# Designing a nanobody against a hemerythrin-like protein

The target is a hemerythrin-like metal-binding protein from Rhodospirillales.

Target sequence: MIPRHAVIRWGEALLLGVGFVDHDHCEAVEMINRLAAATPPERLELTRTFTRHCVEHFAREEAMMVKTGFFALDPHRDEHRRVIAELEDVIRALEAGETCDEYFAVDLPQWFLEHRATMDYVTSGYALDHGWTE

Starting nanobody, numbered sequentially along the chain: QWQLVESGGGLVQAGGSLRLSCTASGFERDARFMGWYRQTAGNEREWVALIFKGGITYYADSVKGRFTISRDNAKNTVYLQMNSLKPEDTAVYYCTAGGLQDYVEYEEYWGQGTPVTVSS

Here is the predicted structure of the unmutated complex.
């Protein structure tokens, strides 16, 4: 079932304190909510747009991890690669006529919230503690 | 003051199992994550598994489905259950903890390592 309303509520509780991260995350949440509410014909182009956003965001975040010397860079970057590969698989499924309902309604929102609460939280906190200035 | 001590390594045949333990002293409840890395001779350490404060876990692709990380907060101990072991799992396994929140420090801590040898 496609939900009728936002699956993630953006707000101050999601902020991590790094300007570009918070900005990119706000845009990601808007896209995730749009995808969860989208009809199947809308999903292909929206997923392509979301994937491009993720690639650009991950590149900025990974550059921050390198510059600050974040010791857990590898697991974070590996998760980024996994998610991009997953999104590309979803794009192929949509091109083949599948609707991917559970992915958009459950899996993607859950991944975002967990990723933000775990890897992004520590990455942003580490960066701020190690001299990162937006 | 902050120490991680690993145990449970050894020699095991391919297909076998081992359980690694790592006990932390000086960590009360503020570590954001704990985990395991491993290192083969002449190579960089590679991550194996992480467990975060809320119980969310991550695994490297090479170990998914075979290894399980768990945490006993009462004992300040993290475990790595390693099943279906392969010769390529041979390495020195290091416990790590990171993201400590006391005084806003995100320091990394490492144990001294426990060797695991998986014979073919």
């Amino acid at each position: 079932m496609i939900p009728r309303h936002a699956v993630i509520r953006w707000g101050e509780a999601l902020l991590l304190g790094v300007g570009f991260v918070d900005h990119d995350h706000c845009e990601a949440v808007e896209m995730i909510n749009r995808l969860a509410a989208a009809t199947p014909p809308e999903r292909l182009e929206l997923t392509r747009t979301f994937t491009r956003h993720c690639v650009e965001h991950f590149a900025r975040e990974e550059a921050m991890m390198v510059k600050t010397g974040f010791f857990a860079l590898d697991p974070h970057r590996d998760e980024h690669r996994r998610v991009i590969a997953e999104l590309e698989d979803v794009i192929r499924a949509l091109e083949a006529g599948e609707t991917c309902d559970e992915y958009f309604a459950v899996d993607l929102p859950q991944w975002f919230l967990e990723h933000r609460a775990t890897m992004d939280y520590v990455t942003s906190g580490y960066a701020l503690d190690h001299g990162w200035t937006e | 003051q902050w120490q991680l001590v690993e145990s449970g390594g050894g020699l095991v045949q391919a297909g076998g199992s081992l359980r690694l333990s790592c006990t932390a002293s000086g960590f009360e409840r503020d570590a954001r994550f704990m985990g395991w890395y491993r290192q083969t001779a002449g190579n960089e350490r590679e991550w194996v598994a992480l467990i975060f404060k809320g119980g969310i876990t991550y695994y490297a692709d090479s170990v998914k489905g075979r290894f399980t990380i768990s945490r006993d907060n009462a004992k300040n101990t993290v475990y790595l259950q390693m099943n279906s072991l392969k010769p390529e799992d041979t390495a020195v396994y290091y416990c790590t903890a990171g993201g400590l929140q006391d005084y806003v420090e995100y320091e990394e801590y490492w144990g001294q390592g426990t060797p695991v040898t998986v014979s073919s």

Every structure and every verdict on binding here comes from prediction rather than measurement.

## 1. Phe52→Met + Gly99→Phe

Swapping in Phe52→Met + Gly99→Phe is predicted to leave the nanobody a much weaker binder, so the starting design remains the incumbent. Binder Phe52, in CDR2, rests on target Thr118 and Met119, while Gly99, in CDR3, only grazes target Phe71. The variant cannot be placed reliably on the target. A flexible methionine may replace the flat ring poorly, or the added bulk at 99 may not fit.

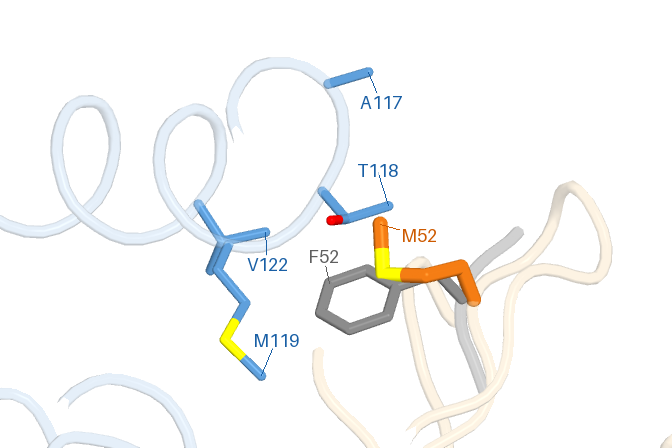
Phe52→Met laid onto the incumbent's pose, with the old side chain gray, the new one orange, and target Ala117, Thr118, Met119 and Val122 blue. Dashes in these pictures mark polar contacts in a single prediction; the text follows the consensus of the predictions, so the two can differ.

## 2. Gln101→Trp + Tyr106→Ser

With Gln101→Trp + Tyr106→Ser installed, the binder is expected to prove inferior to the incumbent. Both changes lie in CDR3. Position 101 makes no lasting contact before or after. Tyr106, however, lies against target Val122, Tyr126 and Asp129, with a backbone hydrogen bond to Asp129, and serine keeps none of this. Losing the large ring is the likelier cause.

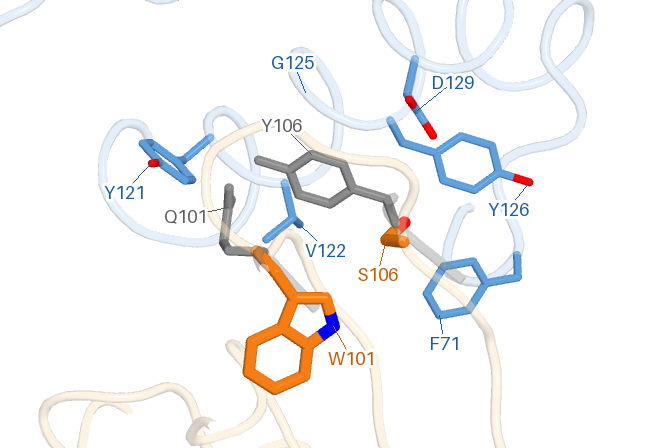
Tyr106→Ser and Gln101→Trp, with target Val122, Tyr126 and Asp129.

## 3. Phe52→Thr + Tyr106→Phe

Were the binder to take on Phe52→Thr + Tyr106→Phe, the computed result would be a large loss of binding. No dependable complex emerges. Phenylalanine preserves the ring at 106, whereas threonine offers far less surface to target Thr118 and Met119, so suspicion falls mainly on position 52.

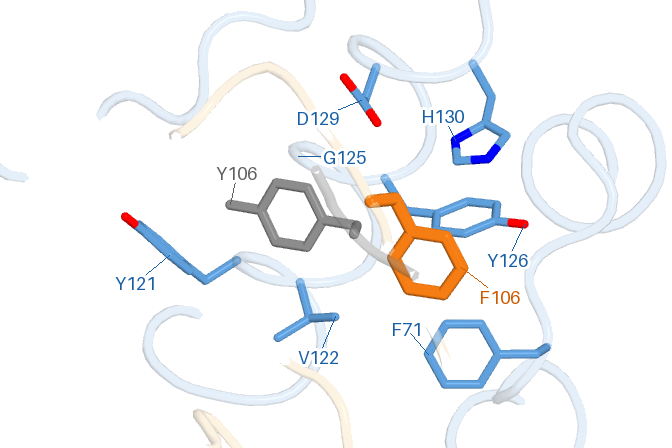
Tyr106→Phe overlaid on the incumbent's pose, with target Phe71, Val122, Tyr126 and Asp129.

## 4. Tyr58→Phe + Gln101→Glu

Against the target, the Tyr58→Phe + Gln101→Glu variant is predicted to outperform the incumbent, and it takes over. In CDR2, Phe58 gives up tyrosine's hydrogen bond to target Thr118 but still covers Glu79, Thr118 and Met119. Glu101 has no stable partner, although nearby binder Glu105 gains a backbone hydrogen bond to target Asp129. CDR3 may settle differently, but the changed residues' own contacts do not explain the gain.

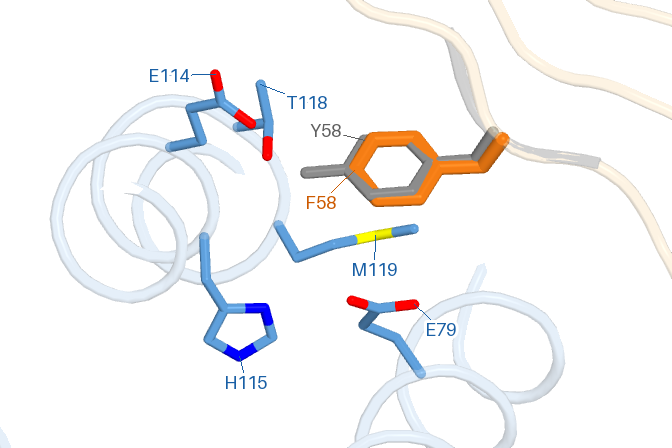
Tyr58→Phe, with target Glu79, Thr118 and Met119.

## 5. Arg32→Val + Glu108→Gln

Introducing Arg32→Val + Glu108→Gln leaves a far weaker binder in the prediction. Arg32, in CDR1, stretches across target Tyr121 and Val122, while the shorter valine reaches only Tyr121. In CDR3, position 108 stays against target Phe71, but binder Glu105 loses its bond to target Asp129. Shorter reach at 32 is a plausible cause, though removing the charge at 108 may contribute.

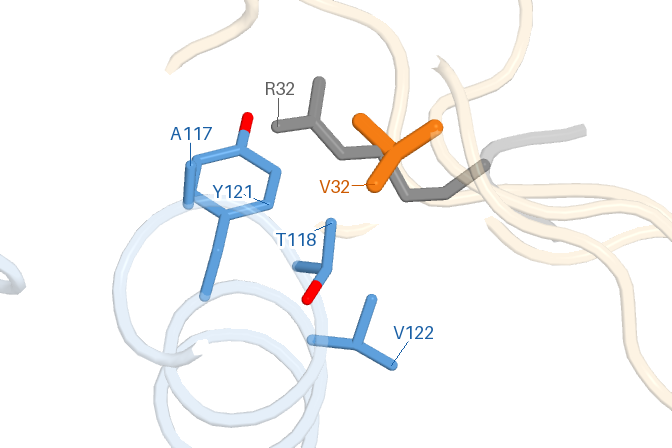
Arg32→Val, with target Ala117, Thr118, Tyr121 and Val122.

## 6. Tyr103→Arg + Tyr106→Phe

With Tyr103→Arg + Tyr106→Phe in place, the binder is predicted to be superior, and both changes carry forward. In CDR3, Tyr103 only brushes target Asp129, whereas arginine lies against target Tyr121 and hydrogen-bonds to the backbone of Leu16. Its long chain and donor-rich tip suit that double role.

Phe106 keeps target Val122, Tyr126 and Asp129 and trades Gly125 for Phe71, a natural neighbor for a nonpolar ring. The new contacts apparently outweigh the loss of the backbone bonds from binder positions 105 and 106 to target Asp129, though neither change can be credited alone.

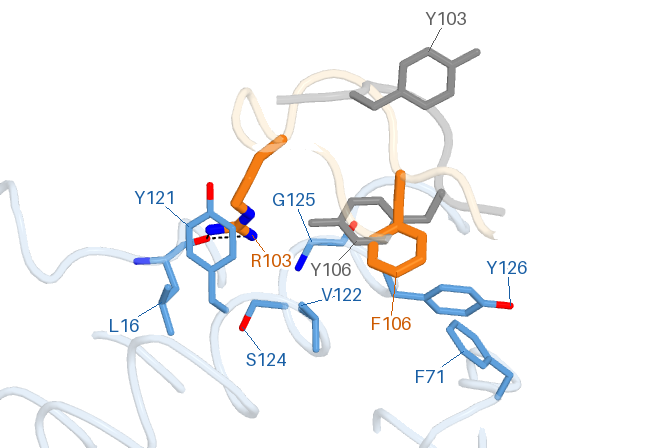
Tyr103→Arg and Tyr106→Phe, with target Leu16, Phe71, Tyr121, Val122 and Tyr126.

## 7. Phe58→Tyr + Val104→Thr

Taking on Phe58→Tyr + Val104→Thr brings a modelled improvement in binding, and this variant becomes the incumbent. The restored hydroxyl at 58 again hydrogen-bonds to target Thr118. In CDR3, Thr104 just skims target Asp129, as valine does. The recovered bond may help, but variant 4 improves while losing it, so the more polar residue at 104 may also matter.

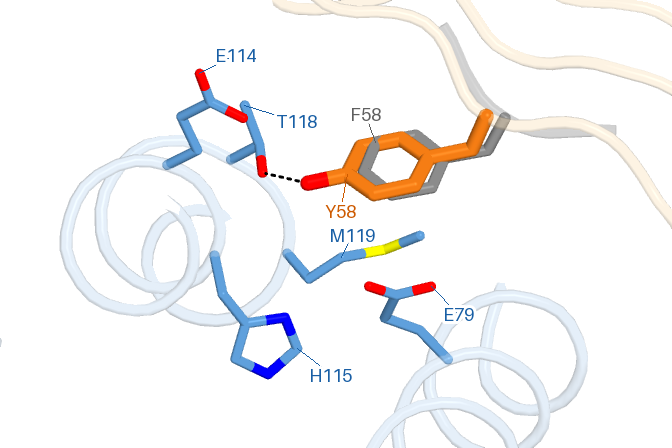
Phe58→Tyr, with target Glu79, Thr118 and Met119.

## 8. Phe33→Tyr + Glu108→Gln

The Phe33→Tyr + Glu108→Gln variant is computed to perform worse than the incumbent. Phe33, in CDR1, bridges target Phe71 and Val122, but tyrosine retains only Phe71, which position 108 also keeps. Elsewhere, binder Phe52 loses target Met119 and Val122, and Arg103 loses a bond that the incumbent makes to the backbone of target Tyr121. A hydroxyl may sit badly in this nonpolar patch and displace its neighbors.

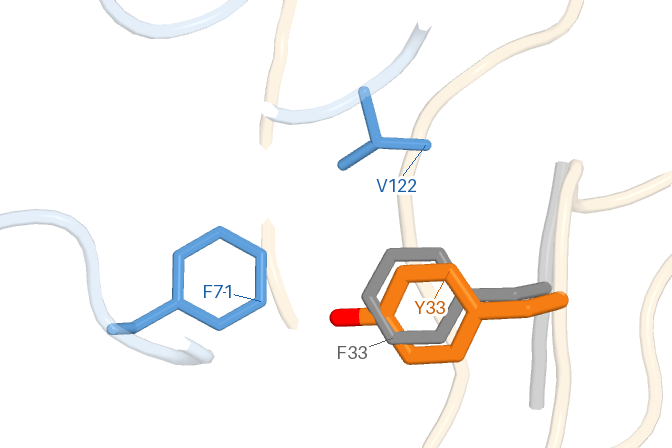
Phe33→Tyr, with target Phe71 and Val122.

## 9. Tyr58→Val + Phe106→Tyr

Swapping in Tyr58→Val + Phe106→Tyr is expected to weaken the binder greatly. The variant finds no convincing position on the target. Earlier incumbents accommodate tyrosine at 106, which points toward Val58: it is probably too short to replace a ring spanning target Glu79, Thr118 and Met119.

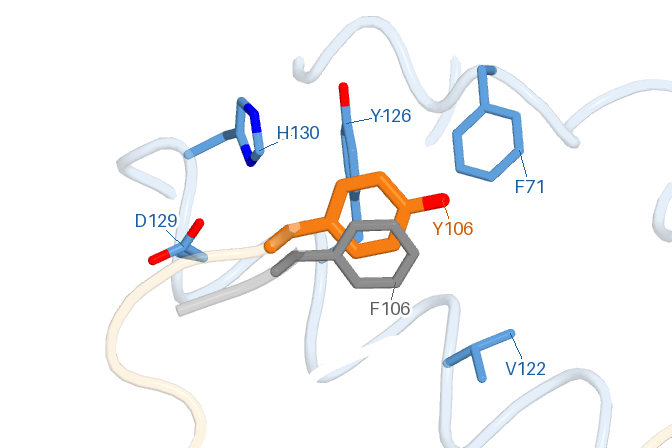
Phe106→Tyr laid onto the incumbent's pose, with target Phe71, Tyr126 and Asp129.

## 10. Phe33→Trp + Phe52→Trp

With Phe33→Trp + Phe52→Trp installed, the binder proves far inferior in the prediction. Trp33 keeps target Phe71, and Trp52 keeps target Thr118 and Met119, but both lose Val122, as does binder Arg32. Binder Phe106 picks up target Gly125, while Arg103 loses its bonds to the target backbone. The larger rings may prop the surfaces apart around target Val122.

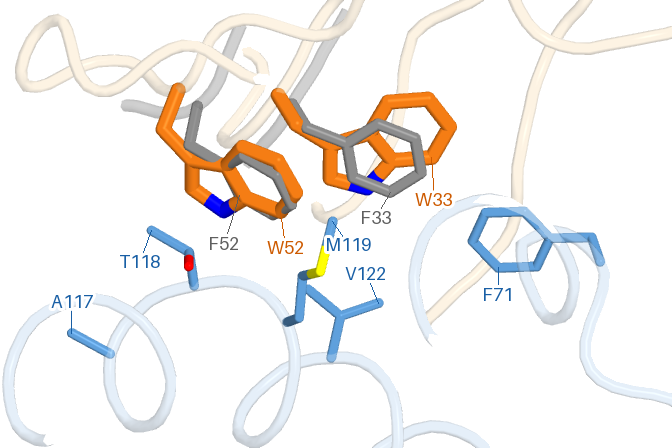
Phe33→Trp and Phe52→Trp, with target Phe71, Thr118, Met119 and Val122.

## 11. Arg32→Phe + Phe52→His

Were the binder to adopt Arg32→Phe + Phe52→His, predicted binding would fall steeply. Phe32 keeps arginine's partners and adds target Thr118. The smaller, more polar His52 holds only Thr118, letting go of target Met119 and Val122.

New contacts appear elsewhere, including a bond from binder Tyr37 to the backbone of target Phe71, but binder Tyr58 no longer packs against target Thr118, and Phe106 leaves target Phe71. The gains seemingly cannot replace the original nonpolar fit.

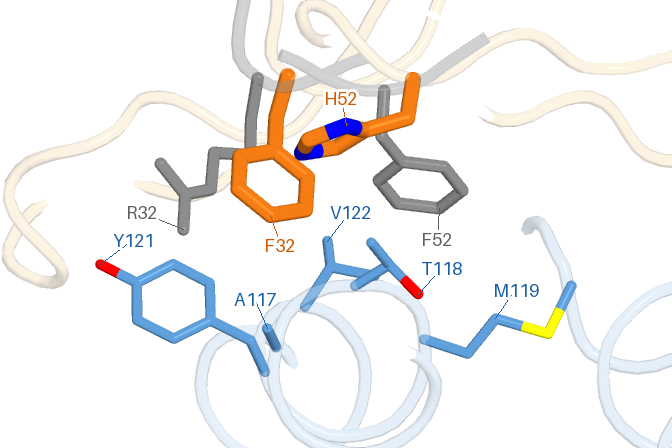
Arg32→Phe and Phe52→His, with target Thr118, Met119, Tyr121 and Val122.

## 12. Arg32→Val + Glu108→Gln

Built on the present incumbent, the Arg32→Val + Glu108→Gln variant is predicted to perform worse. Valine again misses target Val122, and Gln108 stays on target Phe71. Binder Tyr37 gains a bond to the Phe71 backbone, but Trp47 and Arg103 lose their bonds to target Asp78 and Leu16, respectively, and Tyr58 loses its packing with target Thr118. The pair is unfavorable in two backgrounds, though its changes remain unseparated.

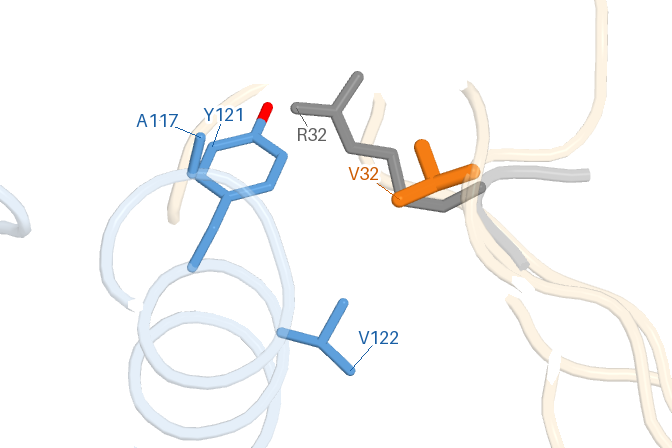
Arg32→Val, with target Ala117, Tyr121 and Val122.

## 13. Phe52→Ile + Thr104→Ala

Substituting Phe52→Ile + Thr104→Ala is computed to leave a much weaker binder. Its placement is too uncertain to read contacts from. Since Thr104 hardly meets the target, position 52 is the likelier cause. Isoleucine is hydrophobic, but its branched shape may not lie across target Thr118, Met119 and Val122 as a flat ring does.

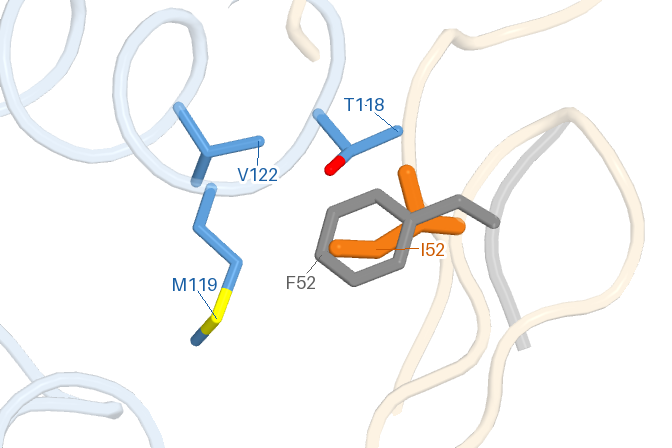
Phe52→Ile, with target Thr118, Met119 and Val122.

## 14. Phe52→Leu + Tyr58→Phe

Carrying Phe52→Leu + Tyr58→Phe, the binder is expected to prove greatly inferior. Again no trustworthy complex results. Phe58 lacks the hydroxyl that bonds to target Thr118, but variant 4 tolerates that. The inference is that leucine, too, is a poor substitute for the ring at 52.

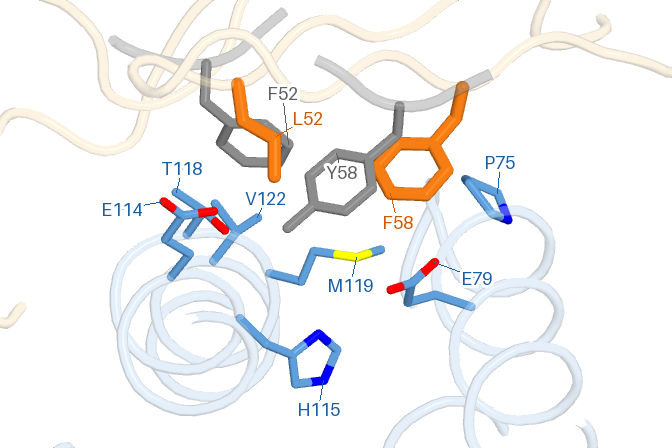
Phe52→Leu and Tyr58→Phe, with target Glu79, Thr118, Met119 and Val122.

## 15. Leu50→Trp + Phe106→Leu

Were the binder to take on Leu50→Trp + Phe106→Leu, the modelled result would be a severe loss of binding. Leu50, in CDR2, sits on target Pro75. Tryptophan instead reaches target Phe70, Phe71, Ala72 and Val122, and the whole binder shifts. Leu106 leaves target Phe71 and lies on Val122, Gly125 and Tyr126, keeping the incumbent's backbone bond to Asp129.

Binder Arg32, Phe33 and Trp47 lose target Val122, Phe71 and Asp74, respectively, and binder Asp61 approaches the like-charged target Asp78. Bulk at 50 plausibly forces the move.

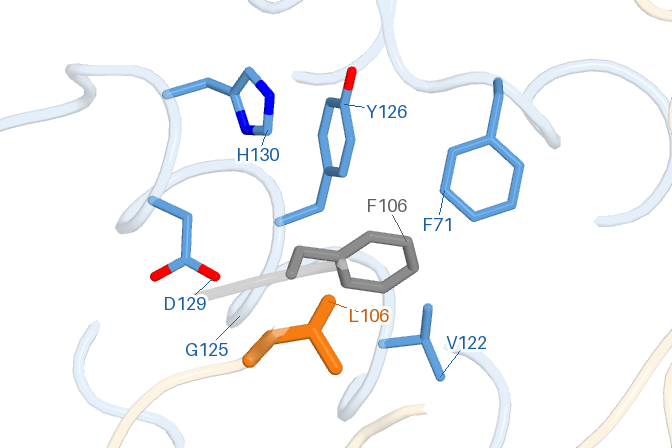
Phe106→Leu, with target Phe71, Val122, Gly125, Tyr126 and Asp129.

## 16. Phe106→Ile + Glu108→Arg

Against the target, the Phe106→Ile + Glu108→Arg variant is predicted to fall short of the incumbent. Arg108 stays against target Phe71 and adds a hydrogen bond to its backbone. Ile106, however, touches only target Gly125 and Tyr126, giving up Phe71 and Asp129, and binder Phe52 loses target Val122. The new bond apparently does not repay the lost ring.

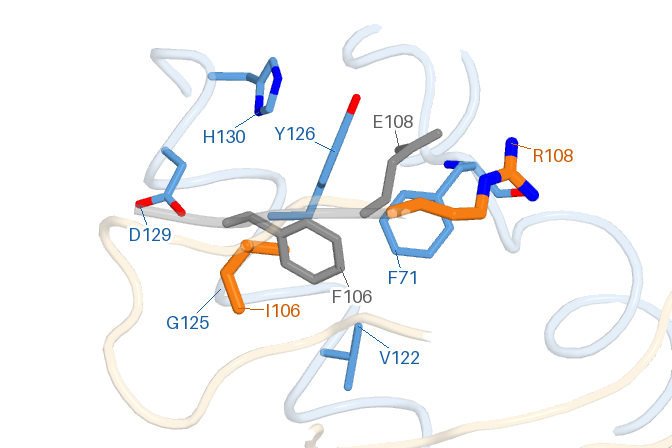
Phe106→Ile and Glu108→Arg, with target Phe71, Gly125, Tyr126 and Asp129.

## 17. Phe52→Asp + Phe106→Leu

Swapping in Phe52→Asp + Phe106→Leu is predicted to make the binder far weaker. No bound arrangement is well defined. Aspartate would bring a charge against target Met119 and Val122, where shedding its water should be costly. Leu106 removes another ring, but variant 15 still yields a complex with it, suggesting that Asp52 does more harm.

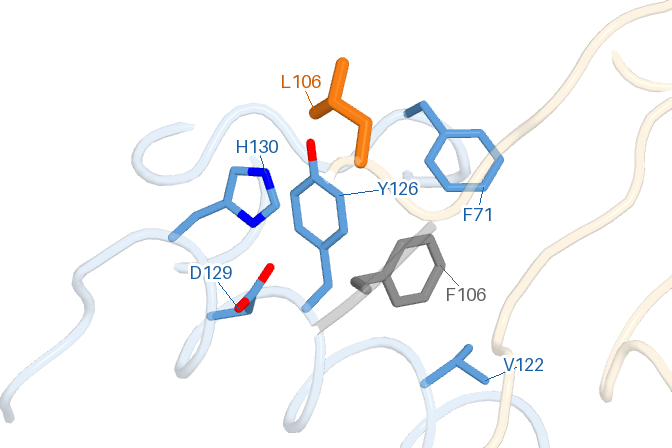
Phe106→Leu overlaid on the incumbent's pose, with target Phe71, Tyr126 and Asp129.

## The final design

The best design is variant 7, predicted to bind far better than the start. It carries Gln101→Glu + Tyr103→Arg + Val104→Thr + Tyr106→Phe, all in CDR3.

Final sequence: QWQLVESGGGLVQAGGSLRLSCTASGFERDARFMGWYRQTAGNEREWVALIFKGGITYYADSVKGRFTISRDNAKNTVYLQMNSLKPEDTAVYYCTAGGLEDRTEFEEYWGQGTPVTVSS

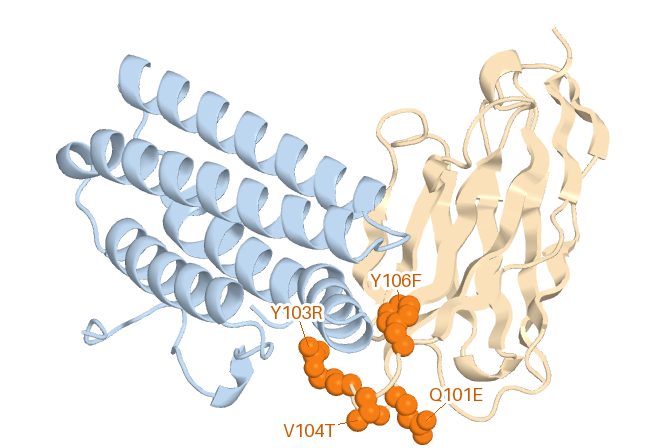
The final complex, with the target pale blue, the binder pale orange, and side chains that differ from the start as orange spheres.

## What this target wants

Because the changes come in pairs, preferences at single positions are inferences. The predictions most consistently favor phenylalanine at binder position 52, over target Thr118, Met119 and Val122. Every variant replacing it fares far worse, whether the substitute is aliphatic, polar, charged or another ring. They also favor phenylalanine at 33, between target Phe71 and Val122, tyrosine or phenylalanine at 58, beside target Thr118, and an aromatic ring at 106, where phenylalanine links target Phe71 and Tyr126.

Around these rings, the favored design uses long arginines: Arg32 spans target Tyr121 and Val122, and Arg103 reaches the backbone of target Leu16 and Tyr121. It keeps Leu50 on target Pro75 and Glu108 on target Phe71. Binder Ile56 and framework Trp47 and Trp110 also contact the target but go untested, while positions 101 and 104 make little direct contact.

The predictions argue against trading the rings for smaller side chains, shortening Arg32, adding polarity at 33 or 52, or crowding 33, 50 or 52 with tryptophan. They favor preserving the aromatic fit of CDR1 and CDR2 and seeking gains in CDR3.